# A minibinder against 30S ribosomal protein S11

The target is S11, a protein of the small ribosomal subunit: MVSKFLKKSNEKGIIHIQSTRNNTVLTLTDLQGNTKCWSSSGNLGFKNSRKSTSYAAQAVAELIASKALNLGIESVILKIKGLGYGKLTAIRALSKSNLNITQIIERTPIAHNGCRAPKKRRV

The starting binder has 84 residues: GLYVFRNRVEIDGQVVYESELRYDSDDGDTYITFVPRAEENREEALRIMIERAREELRRQRHPHIREMLELMIETLEDILKEEQ

Predicted structure:
């Protein structure tokens, strides 16, 4: 009978996770895609590339989770670009927060069908 | 093609928790959902779901699907820790 059960009438949001070698950006939007807030590892002053990717992703995720809760958003959908260690670290940090993760959407960029096989279209 | 792995746990006739992994290889989109359906027995349901997902991971050969199953398992494990 604790805090997570007390979330009865919450808003849903989308957290967009974009991770590169040296930067992790988390953006909180509503379901329509309107940005509510964002932060990044660069914005928080992290500079070491490998350490910044993992450790910074945790710090950014914790910050975004706190901001989401302050806005009344308690359930989120995670939208992830690409694959890598930064995404897992961010997801773990968000799971440790008071946010409920309802869905994970991973988008792997795939070249349009037939990019190489039928013939690369030069335009 | 479409790959679907449904991970739905009933205990004593009550659906407690469900998760689903969908992968559309034509679009490159992968969806993983986590839906609590009941409060009671949630830890037990999560443990069962993790075991089933690990069994599916052992059988699965497709590299991307394997990676998404690993993500599903890790997320379920984190949810389980929050329930404890």
């Amino acid at each position: 009978m604790v805090s997570k059960f007390l979330k009865k009438s919450n808003e849903k949001g989308i957290i967009h996770i974009q991770s590169t070698r040296n930067n992790t950006v988390l953006t909180l939007t509503d379901l329509q895609g309107n940005t509510k807030c964002w932060s990044s590892s660069g914005n928080l002053g992290f500079k070491n590339s490998r350490k910044s990717t993992s450790y910074a992703a945790q710090a950014v995720a914790e910050l975004i989770a706190s901001k989401a809760l302050n806005l009344g958003i308690e359930s989120v959908i995670l939208k992830i670009k690409g694959l890598g260690y930064g995404k897992l670290t961010a997801i773990r940090a968000l799971s440790k927060s008071n946010l409920n993760i309802t869905q994970i959407i991973e988008r792997t960029p795939i070249a349009h069908n037939g990019c190489r096989a039928p013939k690369k279209r030069r335009v | 093609g479409l790959y679907v792995f449904r991970n739905r746990v009933e205990i004593d006739g009550q659906v407690v928790y469900e998760s689903e992994l969908r992968y559309d290889s034509d679009d490159g989109d992968t969806y993983i959902t986590f839906v609590p359906r009941a409060e009671e027995n949630r830890e037990e349901a999560l443990r069962i779901m993790i075991e089933r997902a690990r069994e599916e991971l052992r059988r699965q050969r497709h590299p991307h699907i394997r990676e998404m199953l690993e993500l599903m398992i890790e997320t379920l494990e984190d949810i389980l820790k929050e329930e404890q």

The site is an exposed strand edge on the target and the helix beside it. The binder lays its third strand along that edge, with Gly28, Thr30, Ile32 and Phe34 making backbone hydrogen bonds to target Thr108, Glu106, Ile104 and Thr102, respectively. Its second helix covers the adjoining surface, where Leu71 rests against target Ile91 and Ile104, and Glu74 forms a salt bridge with target Arg92.

The structures are all computed, and every judgment of binding is inferred from them rather than measured. Each design is built on the best one so far, the incumbent, and compared with it.

## The end of the second helix

The first design changes binder Ile79 to Lys, and it is predicted to bind the target far more avidly than the starting sequence. The isoleucine has no stable partner on the target. The lysine hydrogen-bonds to Asn100 and the backbone of Ile101, both in a target loop, while binder Glu67 loses its contact with target Leu83. A long side chain ending in an amine can probably satisfy polar groups that a hydrocarbon cannot. Lys79 is carried forward.

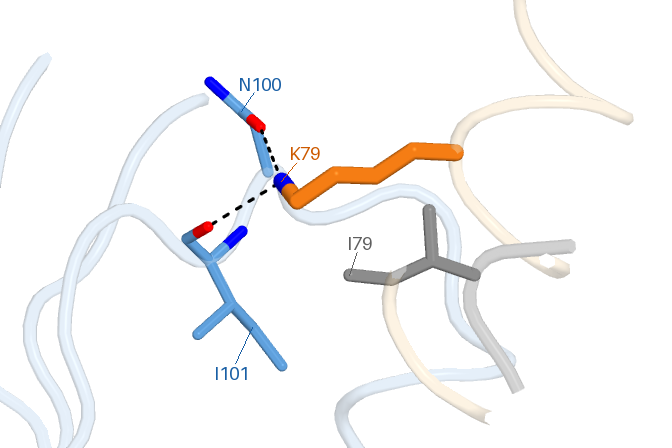
Ile79 to Lys, with the old side chain in gray, the new one in orange, and target Asn100 and Ile101 in blue. Throughout, dashed lines are the polar contacts of just the one model drawn; only those that persist from model to model count as bonds in the text.

## The paired strand

The next design combines Asp29 to Glu with Tyr31 to Glu, and its modelled grip on the target tightens. Asp29 only grazes target Glu106 and Arg107, whereas the longer Glu29 lies against target Ile105. At position 31, the tyrosine's contact with that isoleucine gives way to packing and a hydrogen bond with target Gln103. The strand seems to gain a polar link while keeping Ile105 covered, though neither substitution can be credited alone. Both join the incumbent.

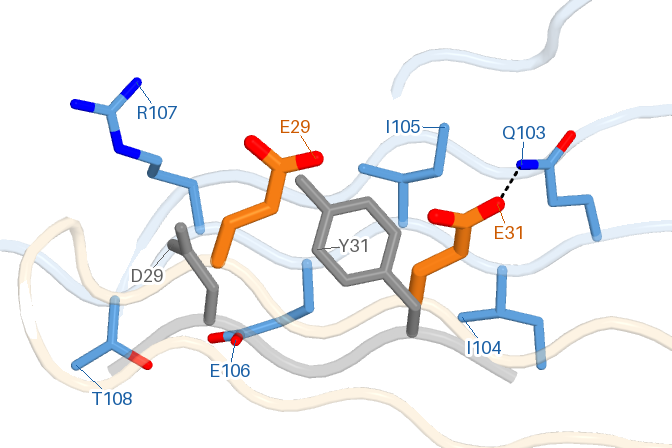
Tyr31 to Glu and Asp29 to Glu, opposite target residues Gln103 through Thr108.

Introducing Gly28 to Asp together with Phe34 to Ile sharply decreases the predicted affinity. In the incumbent these residues hold the two ends of the strand pairing, at target Thr108 and Thr102, and the phenylalanine also leans on target Ile104. The variant cannot be placed reliably on the target, so there are no new contacts to read. Losing glycine's backbone freedom or the aromatic ring could be responsible, and the incumbent stands.

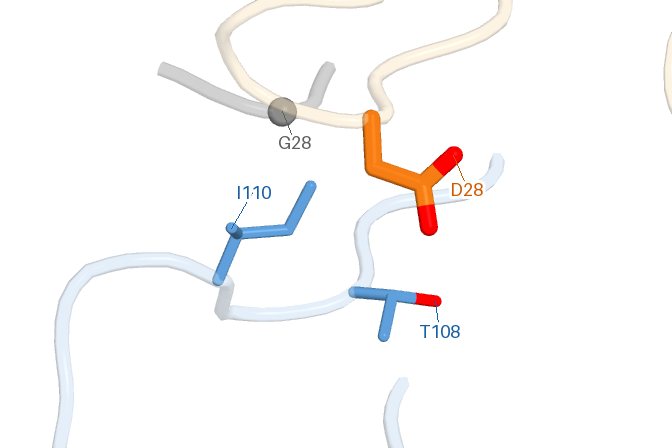
Gly28 to Asp, shown with target Thr108 and Ile110.

## The helix tip

The model suggests that changing Glu82 to Leu has little effect on recognition of the target. The glutamate only brushes target Ser95 and Ser97, and the leucine only brushes Ser97. Neither really engages this polar patch, which would explain the indifference. The substitution is not kept.

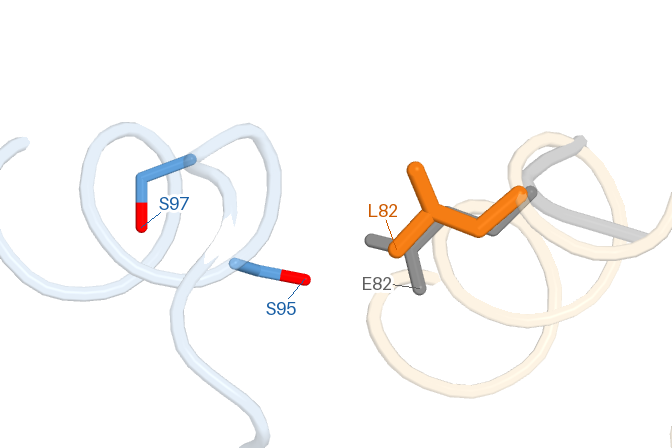
Glu82 to Leu, near target Ser95 and Ser97.

## The middle of the strand and the binder's helices

The binder with Glu31 to Val and Arg52 to Leu is expected to bind less avidly than the incumbent. Valine rests on target Ile105, as the original tyrosine does, and gives up the glutamate's hydrogen bond and packing with target Gln103. Binder Thr33 picks up a hydrogen bond to that glutamine, apparently without making up the difference. Position 52, in the binder's first helix, has no lasting target contact with either side chain. That points to position 31, although an indirect effect of Leu52 remains possible. Neither is retained.

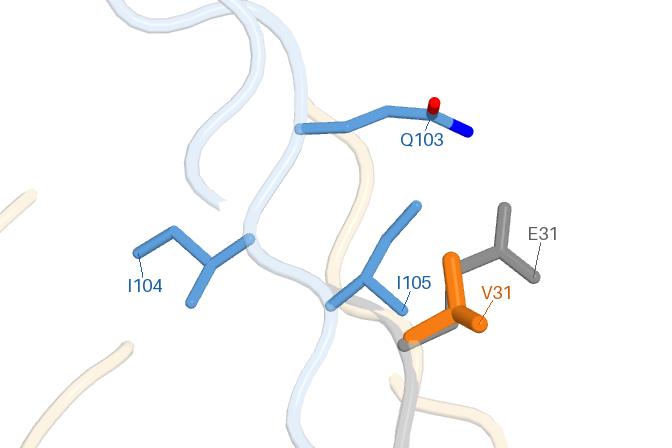
Glu31 to Val, facing target Gln103, Ile104 and Ile105.

With Ile32 to Glu and Glu74 to Gln, the computed grip loosens greatly. Position 32 keeps its backbone hydrogen bond to target Ile104, but now brings a carboxylate close to that hydrophobic residue, where shedding water is probably costly. At position 74, the salt bridge to target Arg92 becomes a hydrogen bond. Binder Asp78 also loses its salt bridge to target Lys96, while binder His64 gains a hydrogen bond to target Glu106. Either substitution could do the damage, and both are dropped.

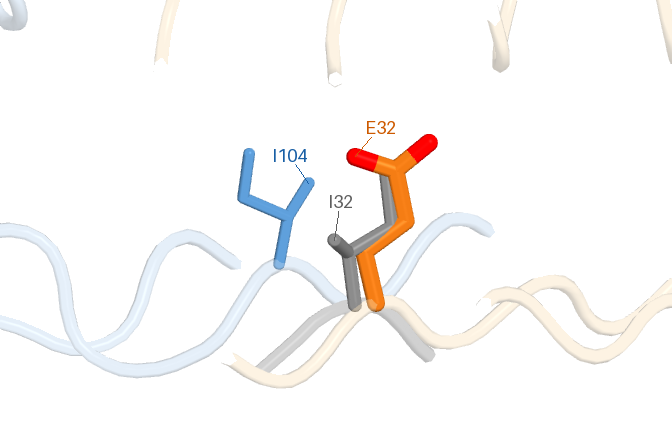
Ile32 to Glu, beside target Ile104.

## Helix against helix

Changing Asp78 to Val on its own decreases the predicted affinity. In the incumbent, the aspartate sits against target Ser95, hydrogen-bonds to it and pairs with target Lys96. Valine preserves the packing on the serine but can make neither polar interaction. A new salt bridge between binder Glu67 and target Lys87 does not appear to compensate, so Asp78 stays.

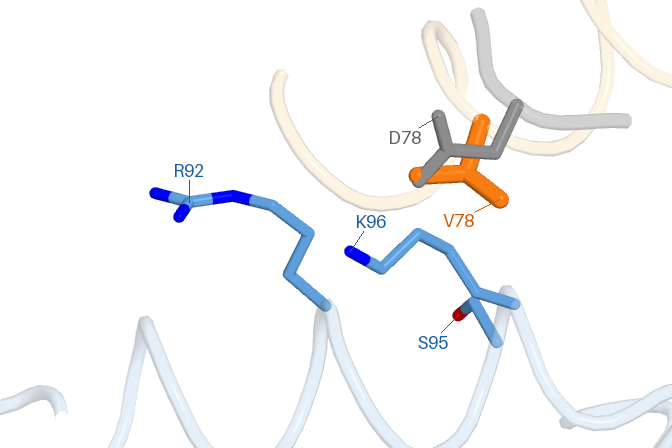
Asp78 to Val, with target Arg92, Ser95 and Lys96.

Asp78 to Thr, the model suggests, also hinders recognition. Threonine has a hydroxyl to offer, yet it merely rests on target Ser95, with no hydrogen bond there and no bridge to target Lys96. Elsewhere, binder Met68 gains contact with target Glu106. Taken with the valine result, this suggests that the carboxylate is what matters at position 78, and the incumbent is unchanged.

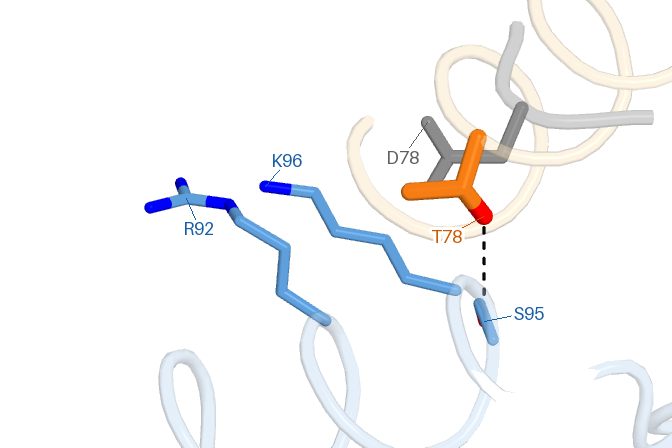
Asp78 to Thr, with target Arg92, Ser95 and Lys96.

## The strand's backbone ladder

A binder carrying Gly28 to Ser and Ile32 to Pro is predicted to bind far less avidly than the incumbent. The original residues pair with the backbone of target Thr108 and Ile104, but the variant has no trustworthy bound arrangement to compare. Proline lacks an amide hydrogen and fits poorly within a paired strand, which makes it a natural suspect. However, this design also removes Gly28, as does the earlier one that cannot be placed, so the serine may contribute. Both are discarded.

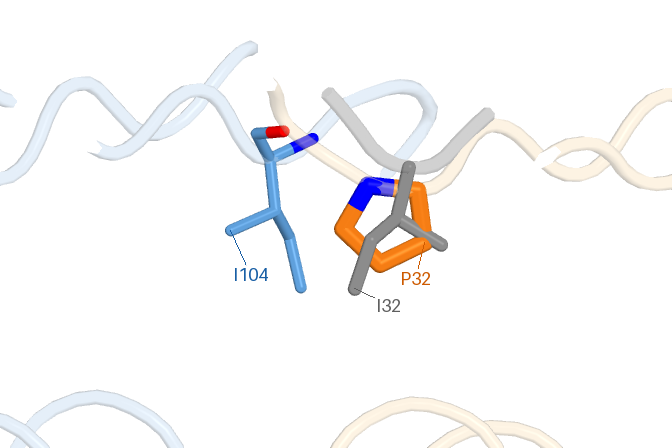
Ile32 to Pro near target Ile104, with the variant superimposed on the incumbent's pose.

The modelled grip of the Thr30 to Leu variant loosens markedly. The backbone hydrogen bond to target Glu106 survives, binder Glu29 comes off target Ile105, and binder Phe34 gains packing against target Thr102. Those shifts hardly explain so large a loss. Perhaps the small, beta-branched threonine supports the strand in a way that the bulkier leucine cannot. Thr30 remains.

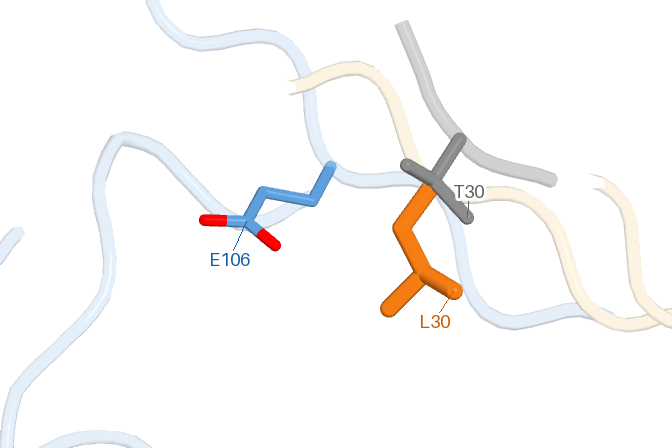
Thr30 to Leu, across from target Glu106.

Introducing Thr30 to Arg decreases the computed affinity. The arginine keeps the backbone bond to target Glu106 and adds both packing and a salt bridge with it, but also approaches the positive charge of target Lys87. Meanwhile, binder Gly28 loses its backbone bond to target Thr108, and binder Glu29 again leaves target Ile105. Both larger residues thus seem to disturb the neighbouring strand, and the salt bridge may be why arginine costs less than leucine. It is not adopted.

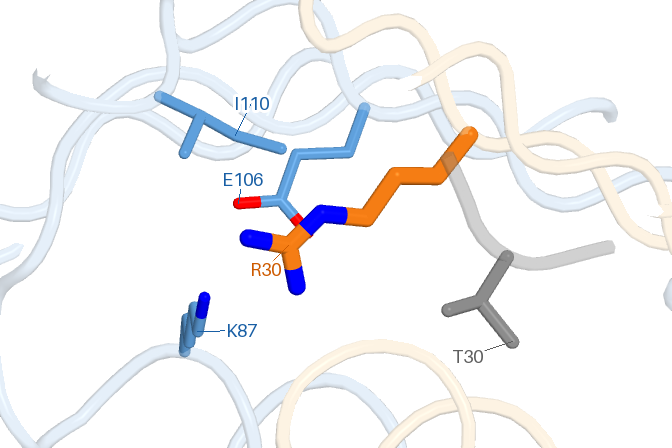
Thr30 to Arg, with target Lys87, Glu106 and Ile110.

## Strand and helix together

The model suggests that Phe34 to Ile combined with Asp78 to Leu severely hinders recognition. Ile34 makes only glancing contact with target Thr102, losing the backbone hydrogen bond there and the ring's packing on target Ile104. Leu78 lies against target Arg92 and Ser95 but lacks the aspartate's hydrogen bond and salt bridge. Binder Glu67 gains a bridge to target Lys87 and binder Met68 meets target Glu106, without rescuing the design. The other variants at position 78 suggest that it bears part of the cost, while the share of position 34 is not isolated. The incumbent keeps Phe34 and Asp78.

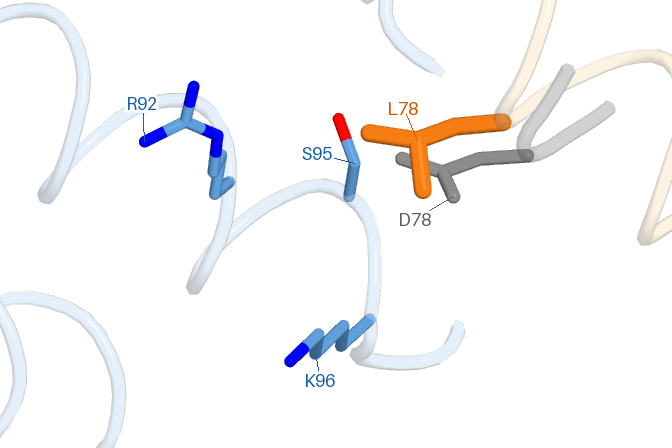
Asp78 to Leu, with target Arg92, Ser95 and Lys96.

## The loop leading into the strand

The binder with Asp26 to Ala and Glu29 to Tyr is expected to bind about as avidly as the incumbent. Position 26 trades a faint contact with target Ile110 for an equally faint one with target His112. Tyr29 covers target Ile105, as the glutamate does, and extends onto target Arg107. Either long side chain may be adequate at position 29, though opposing effects of the two substitutions cannot be excluded. Neither is carried forward.

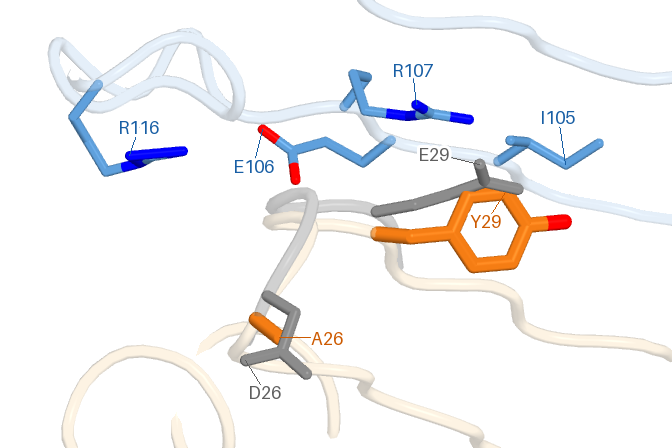
Glu29 to Tyr and Asp26 to Ala, with target Ile105, Glu106, Arg107 and Arg116.

With Asp26 to Thr alone, the predicted grip neither tightens nor loosens appreciably. Threonine skims target Ile110 just as aspartate does. This loop position appears to lie at the margin of the interface, and the incumbent retains Asp26.

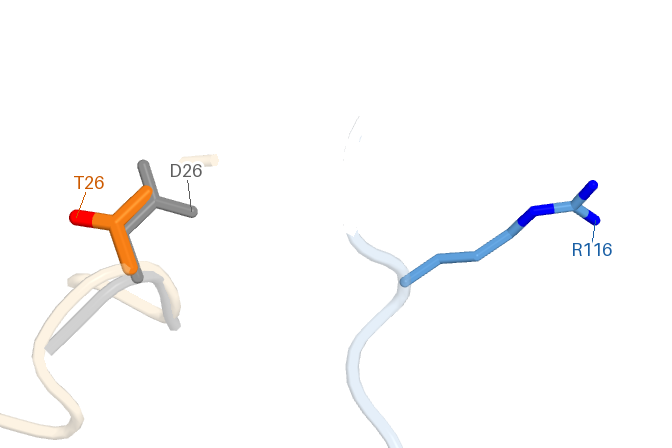
Asp26 to Thr, shown with target Arg116.

## Along the second helix

Introducing Leu71 to Val together with Glu82 to Lys increases the predicted affinity. The smaller valine gives up leucine's packing on target Ile91 and Ile104, and only grazes those residues and target Leu88. Lys82 replaces the glutamate's marginal contacts with hydrogen bonds to the backbone of target Ser95, Ser97 and Leu99. The target helix ends here, and exposed carbonyls at a helix end are good partners for an ammonium group, which neither glutamate nor leucine supplies. The lysine is therefore a plausible source of the gain, but the substitutions are not tested separately. Both enter the incumbent.

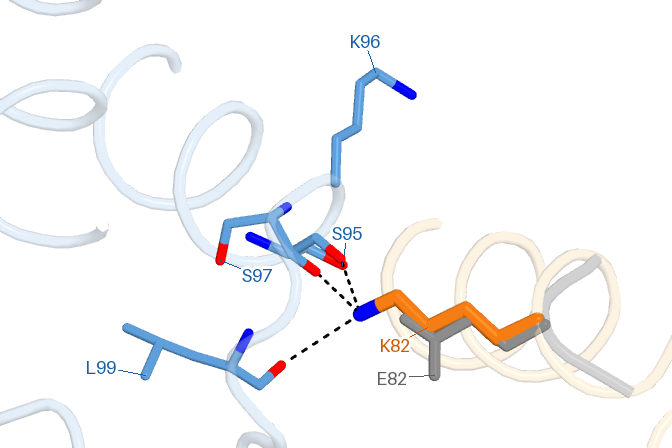
Glu82 to Lys, with target Ser95, Lys96, Ser97 and Leu99.

## The strand opposite Gln103

Our model suggests that Glu31 to Asp leaves recognition essentially unaffected. Although shorter by a methylene, aspartate still lies against target Gln103 and hydrogen-bonds to it. Either acid seems able to reach this partner, and Glu31 stays.

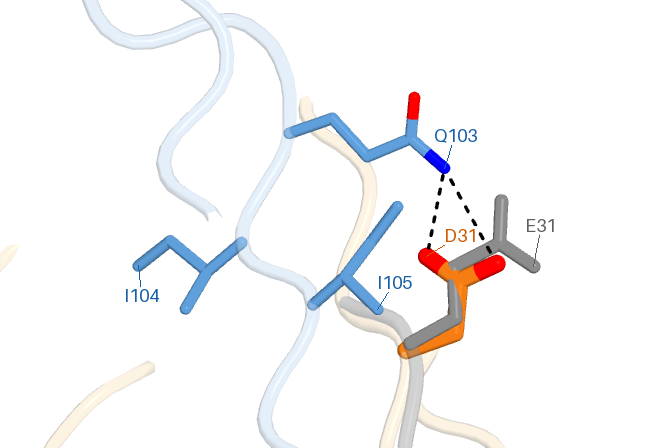
Glu31 to Asp, facing target Gln103, Ile104 and Ile105.

## The interface as a whole

The best design overall carries Asp29 to Glu, Tyr31 to Glu, Leu71 to Val, Ile79 to Lys and Glu82 to Lys. It is predicted to bind far better than the starting binder, and its interface is modelled with confidence.

Its sequence is: GLYVFRNRVEIDGQVVYESELRYDSDDGETEITFVPRAEENREEALRIMIERAREELRRQRHPHIREMLEVMIETLEDKLKKEQ

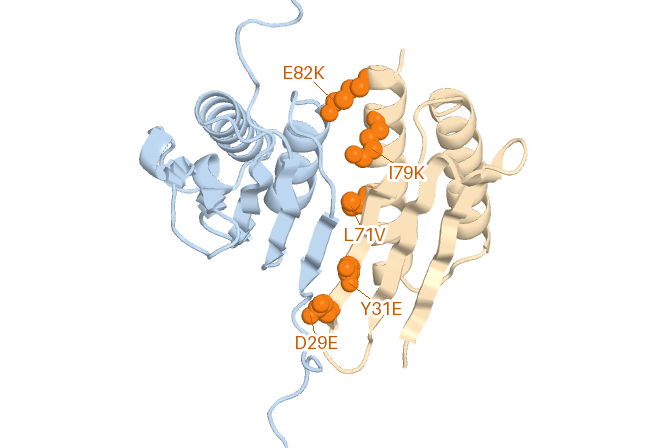
The whole final complex, with the target in pale blue, the binder in pale orange and the side chains that differ from the start as orange spheres.

The predictions favor a binder that pairs an intact strand with target Thr102 through Thr108, using Gly28, Thr30, Ile32 and Phe34. The case for the compact Thr30 is direct, whereas the other three are changed only alongside a second substitution. Between these residues, the better designs have an acid at position 31 to hydrogen-bond with target Gln103, and glutamate or tyrosine at position 29 to cover target Ile105.

On the binder's helix, the predictions favor acids facing the target's basic residues: Asp78 against Lys96 and, less certainly, Glu74 against Arg92. They also favor lysines that donate hydrogen bonds to the end of the target helix and the loop beyond it, clearly at position 79 and probably at 82. Position 26 tolerates the small residues tried. The things to avoid are bulk at position 30, loss of the carboxylate at 78 and, on the evidence of paired substitutions, proline or an acid at 32, valine at 31, and replacement of Gly28 or Phe34.